The binder covered a surface of the HIT family protein from Burkholderiales that was made mostly of loops. It ran from a short helix near the target's N terminus, along a glycine-containing loop, to a region where two aspartates, an arginine, several histidines and a tryptophan offered a mixture of charged and aromatic partners. All structures and outcomes described here were computed rather than measured, so even the most plausible effect on binding remains a prediction.

The target sequence was: MGQLDTSRQASCELCVTEGGQPVVRTLKLRVIRVLDADHPGFYRVIWNDHAAEFTDLPTADRVHLMEVVAKVESLVREHLQPTKVNLASLGNVVPHLHWHVIARYADDKHFPQPIWGTAQRDGANPAQAVSDALPDLDRAIAEAVAHLRT

The starting design, a 91-residue minibinder, was: GEPFEEFMERLTEEEKEAFIMALEYGTRGPDAFYDYVKEKGLSVEDAEKGYNLLEDYVKLLEENGRQKPESYRLKLNMRKAIKKAIERLKQ

Each variant was compared with the parent sequence, meaning the best design up to that round.

In the first round, E24Q/L61H was predicted to be tolerated, ranking about level with the starting design. Binder E24, in helix 2, had rested against target T17 and E18 and formed a hydrogen bond to the E18 backbone, while binder L61, in helix 4, had no consistent contact with the target. Glutamine keeps the size and hydrogen-bonding ability of glutamate without its charge. However, the variant could not be placed reliably on the target, so whether the bond survived was unknown. Neither change was kept.

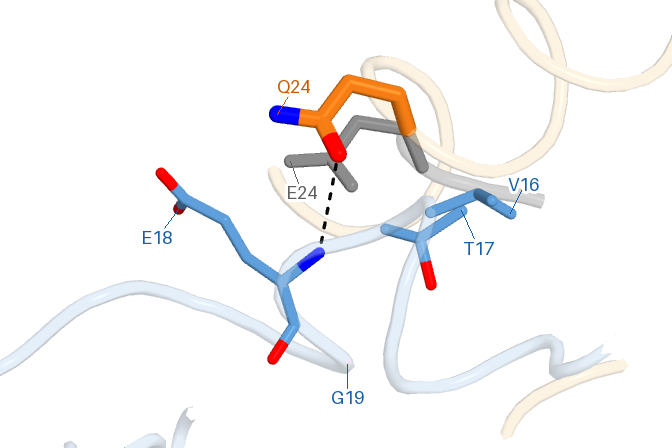
Binder change E24Q, with the old side chain in gray, the new one in orange, and target V16, T17, E18 and G19 in blue. Each close-up shows one of several predicted models, with close polar atoms joined by dashes; the text goes by what most predictions agree on, which may be fewer bonds.

The second round introduced E2N/L74D, which outperformed the parent sequence in silico by a wide margin. In binder helix 5, L74 had only grazed target V34 and R44, whereas D74 formed a salt bridge with that arginine. Binder E70 also gained a hydrogen bond to the backbone of target G91. Near the binder's N terminus, E2 had lain against target P95, and N2 made only glancing contact with target S11, V93 and P95. Giving the arginine a negative partner in place of a hydrocarbon seemed the likeliest source of the gain, although the two changes were not tested separately. Both were carried forward.

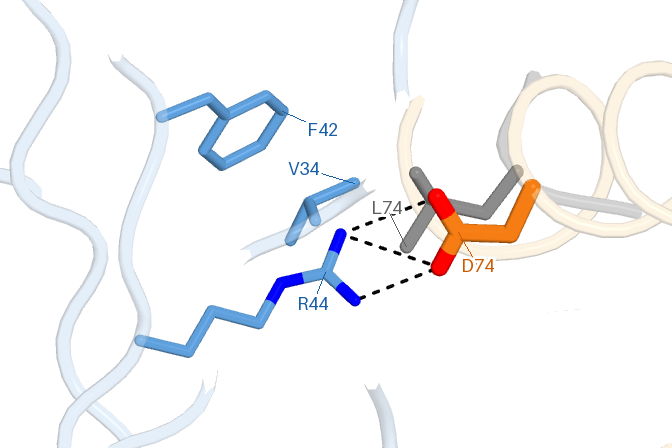
Binder change L74D beside target V34, F42 and R44.

R28E, in the third round, was predicted to be damaging and was set aside. This binder residue in helix 2 lay against target P22 as either arginine or glutamate, so the contacts did not explain the result. One possibility was that a negative charge was poorly suited to a region that also held target E18.

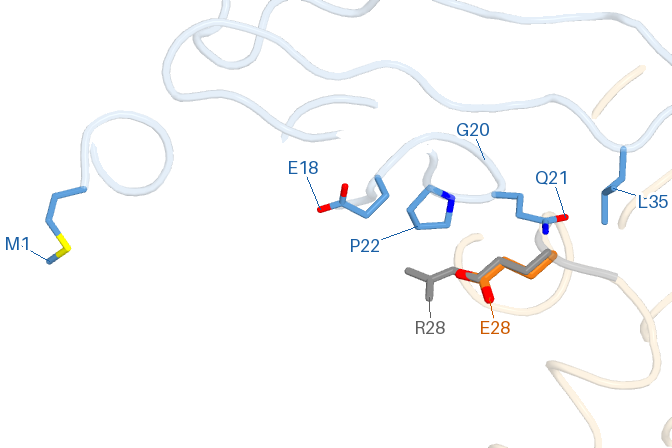
Binder change R28E with target E18, G20, Q21, P22 and L35.

The fourth round paired two changes in helix 2, I20F/R28K, and the variant underperformed the parent sequence in silico. Binder F20 met target V16 as the isoleucine had, and binder K28 kept both the positive charge and the contact with target P22. Elsewhere, binder F4 lost its contact with target V16. The larger ring at position 20 may have displaced F4 from the valine they shared, but a cost from the lysine could not be excluded.

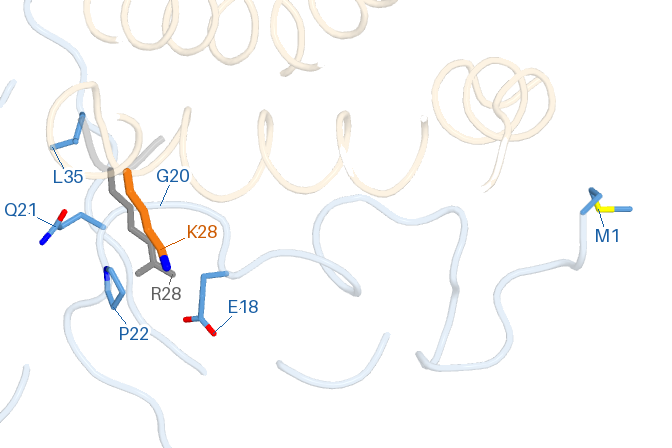
Binder change R28K near target E18, G20, Q21, P22 and L35.

In round five, L23S underperformed in silico. The leucine, in binder helix 2, had been seated against target T17, which the serine scarcely reached, and the hydrogen bond from binder N77 to target D36 also disappeared. Because this change was made alone, it suggested that the leucine supplied useful nonpolar contact that a small polar side chain could not replace.

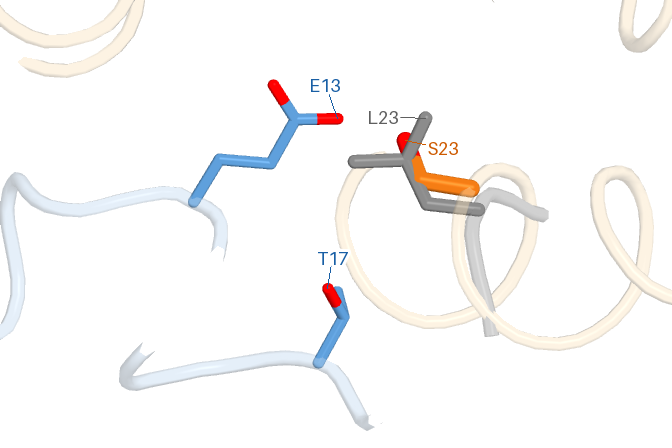
Binder change L23S opposite target E13 and T17.

Round six tested L23F/E70A, a combination predicted to be damaging. Binder F23 retained the contact with target T17 and extended to E13. In helix 5, binder E70 had formed hydrogen bonds with target H98, H100 and the G91 backbone, whereas A70 simply lay against target W116. Binder P3 gained a contact with target V93, but binder R73 and N77 lost theirs with target W116 and D36, respectively. A methyl group cannot accept hydrogen bonds, so removal of the carboxylate was a reasonable explanation, though the effect of the phenylalanine was not isolated.

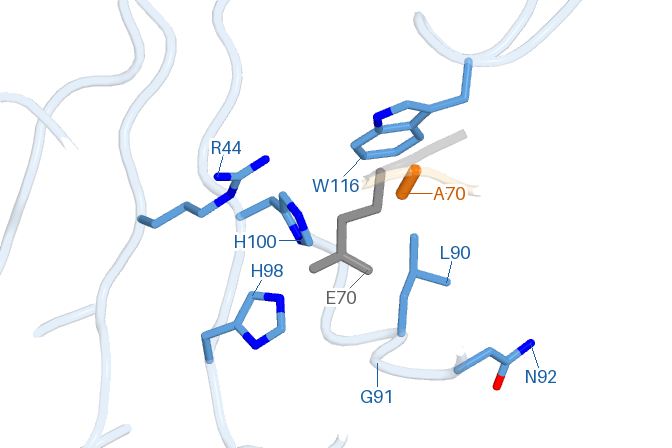
Binder change E70A among target R44, G91, H98, H100 and W116.

For E24W/R73Y, in round seven, the predicted effect was severely damaging. In the parent sequence, binder R73 in helix 5 formed salt bridges with target D36 and D38 and leaned on W116, while binder E24 bonded to the backbone of target E18. No dependable arrangement of the new complex emerged, leaving its contacts unknown. Two flexible, charged side chains had given way to bulky, neutral rings, and either replacement could have disrupted the interface.

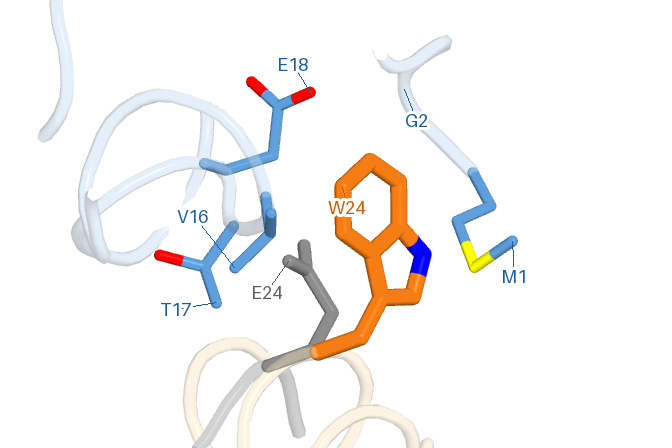
Binder change E24W with target M1, G2, V16, T17 and E18.

The round eight variant, R28M/E70D, underperformed the parent sequence in silico. Binder M28 stayed against target P22. Binder D70 kept the hydrogen bond to target H100 and touched L90 and W116, but lacked the glutamate's bonds to target H98 and the G91 backbone. Aspartate carries the same charge on a side chain one carbon shorter, which suggested that reach mattered here. The loss of binder R28 may also have contributed, as its replacement alone had been unfavorable in round three.

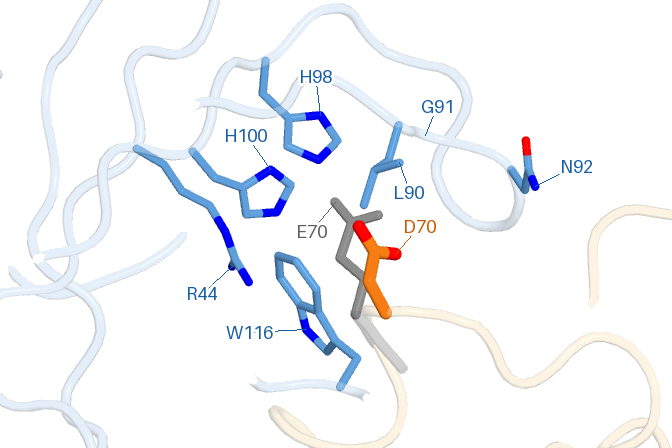
Binder change E70D among target L90, G91, H98, H100 and W116.

In round nine, E5L/T27L was predicted to be damaging, and the parent sequence remained that of round two. Binder position 5, in helix 1, still contacted target S11, and binder position 27, in helix 2, still contacted target G20, so the contacts offered no clear cause. Leucine may have been a poor match for the polar serine, or too bulky beside the backbone of the glycine loop.

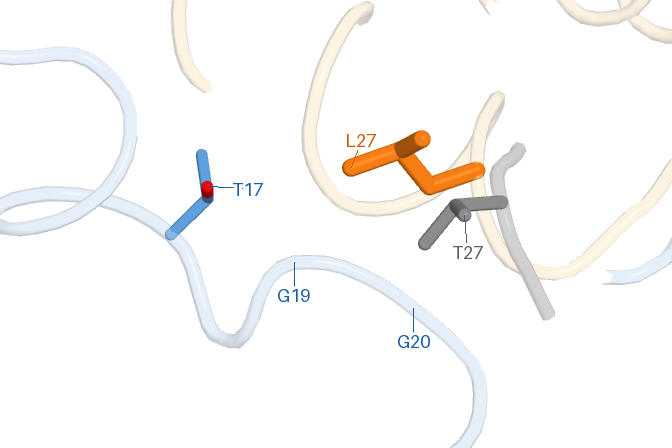
Binder change T27L next to target T17, G19 and G20.

Round ten brought E24Y/S71T, which underperformed heavily in silico. Binder Y24 still covered target T17 and E18 but made no hydrogen bond to the E18 backbone. In helix 5, binder S71 had sat against target V93, whereas T71 only brushed V93 and V94. Binder P3 gained a contact with target V93, while binder F4 parted from target V16 and binder N77 lost its bond to target D36. The missing hydrogen bonds and the extra methyl group at position 71 were both possible causes of a poorer fit.

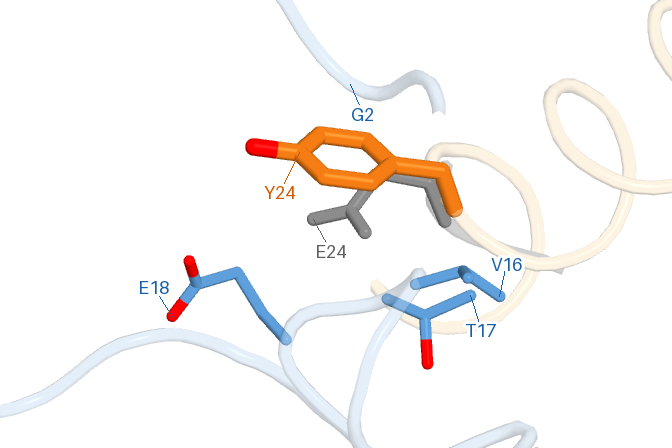
Binder change E24Y alongside target G2, V16, T17 and E18.

T27S, in round eleven, was predicted to be advantageous and entered the parent sequence. Binder T27 had pressed against target G20, while S27 made only light contact with target G19, G20, Q21 and L35. Binder E70 also lost its hydrogen bond to target H98, so added contacts could not account for the gain. Serine keeps the hydroxyl of threonine without the methyl branch, and may have let helix 2 sit more comfortably against the loop. A preference for a small residue here was also consistent with the leucine variant of round nine.

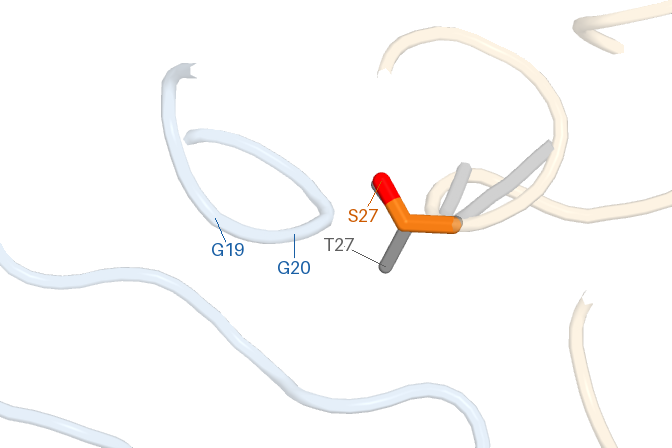
Binder change T27S next to target G19 and G20.

In round twelve, F4T/K75W greatly underperformed the new parent sequence in silico. Binder F4, in helix 1, had spread across target S11, C12, E13 and V16, and T4 retained only a faint contact with S11. In helix 5, binder K75 had formed a salt bridge with target E13; W75 hydrogen-bonded to that glutamate and lay against both it and target V93. Binder M8 reached target S11, and binder E70 regained its bond to target H98. These additions apparently did not offset the combined loss of an aromatic contact and a charge pair.

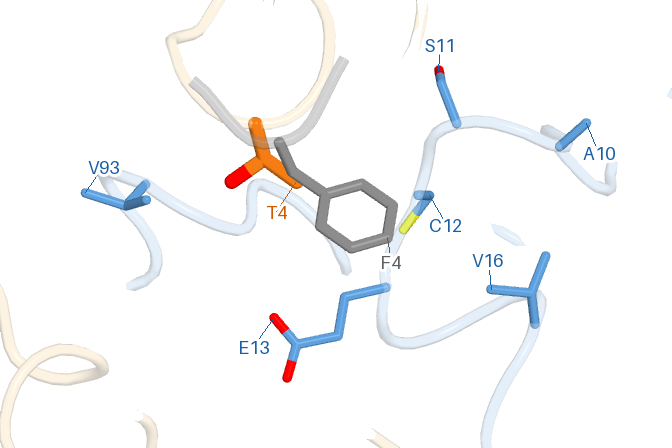
Binder change F4T facing target A10, S11, C12, E13, V16 and V93.

Round thirteen combined E5L/R73H, with an effect predicted to be damaging. Binder L5 again preserved the contact with target S11. Binder H73 remained against target W116 but formed neither salt bridge with target D36 and D38, and binder E70 lost a contact with target L90. Histidine is shorter than arginine and mostly neutral, which probably made it a poor partner for the aspartates. E5L, however, had now appeared in two unfavorable variants and could have carried its own cost.

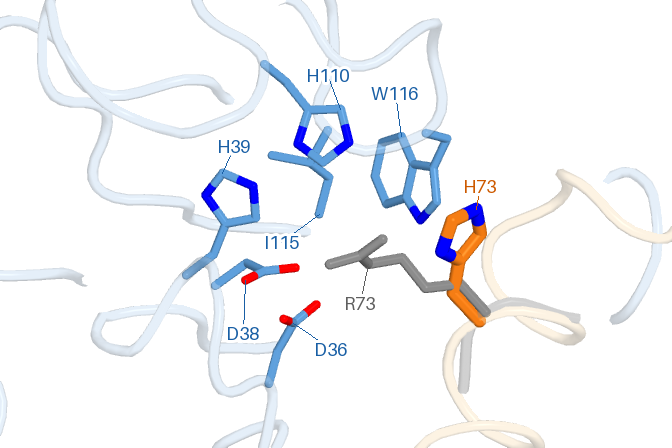
Binder change R73H with target D36, D38, H39, H110, I115 and W116.

E24K/R73F followed in round fourteen and underperformed in silico, leaving the parent sequence unchanged. Binder K24 only skimmed target T17 and lacked the glutamate's bond to the backbone of target E18. Binder F73 kept the contact with target W116 but gave up both salt bridges. Lysine cannot stand in for a hydrogen-bond acceptor, nor phenylalanine for a cation, so either change could have been responsible.

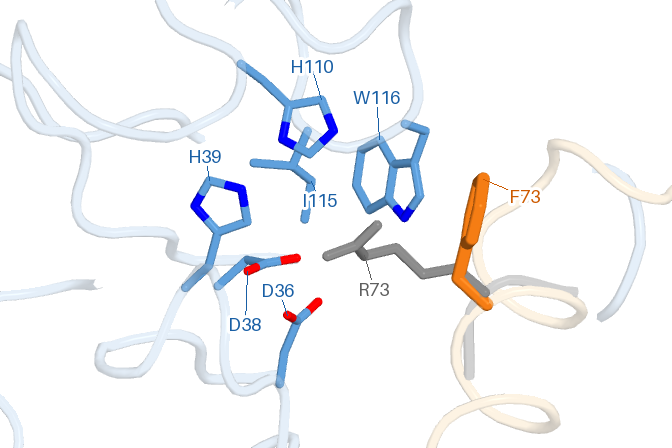
Binder change R73F amid target D36, D38, H39, H110, I115 and W116.

In round fifteen, R66Y/P69E was predicted to be strongly advantageous, and both changes were kept. They lay in the binder loop leading into helix 5. R66 had made no persistent contact, whereas Y66 settled against target V93, and E69 preserved the proline's contact with that valine. Nearby, binder K68 gained a hydrogen bond to target T118, and binder E70 gained a salt bridge with target R44 and a hydrogen bond to H98 while losing contact with L90. The tyrosine ring may have covered more of the nonpolar valine, and removing the proline may have freed the loop to adjust, but their contributions could not be separated.

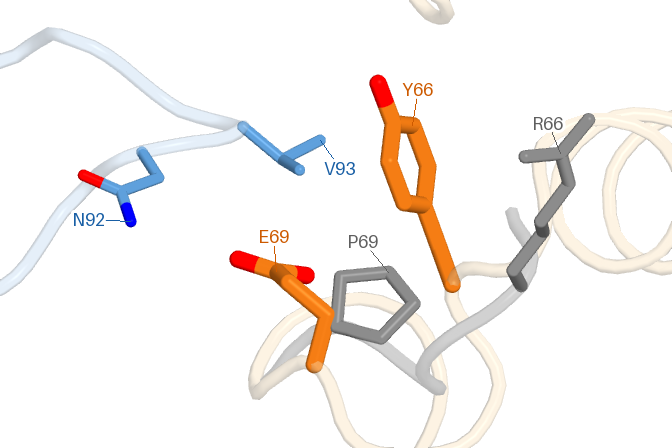
Binder changes R66Y/P69E beside target N92 and V93.

The best design overall therefore carried E2N/T27S/R66Y/P69E/L74D. It far outperformed the starting design in silico, and its interface was predicted with confidence.

Its sequence was: GNPFEEFMERLTEEEKEAFIMALEYGSRGPDAFYDYVKEKGLSVEDAEKGYNLLEDYVKLLEENGYQKEESYRDKLNMRKAIKKAIERLKQ

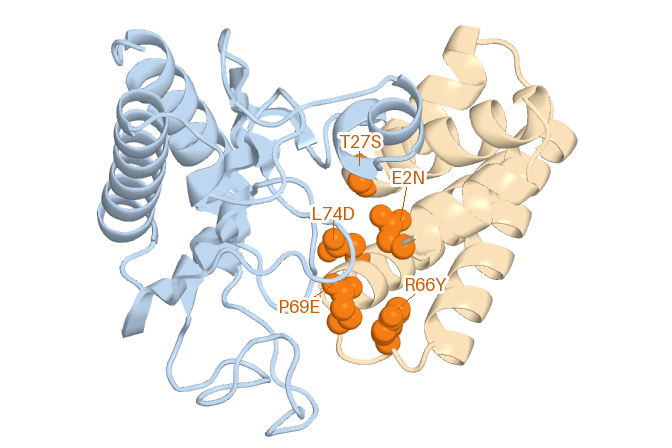
The whole final complex, with the target in pale blue, the binder in pale orange, and side chains that differ from the starting design as orange spheres.

Taken together, the predictions favored a binder whose helix 5 matched the target's charges. This meant a glutamate at position 70, long enough to reach target R44, H98, H100 and the G91 backbone, and an aspartate at 74, also facing target R44. Binder R73 paired with target D36 and D38, and binder K75 with target E13. Around this polar center, the favored designs placed binder F4 across the target's short helix, binder I20 and L23 alongside it, and the binder loop bearing Y66 and E69 against target V93. In helix 2, they had a hydrogen-bond acceptor such as glutamate at 24, a small serine at 27 and an arginine at 28.

The predictions argued against shortening binder E70, shrinking F4 or L23, reversing the charge of R28, or putting aromatic rings in place of the charged residues at 24, 73 and 75. Only positions 23, 27 and 28 were tested by single changes, so the other preferences rested on paired changes and modelled contacts. Across the series, merely touching the same target residue was often not enough, and the predictions favored side chains whose charge, length and hydrogen bonding also suited it.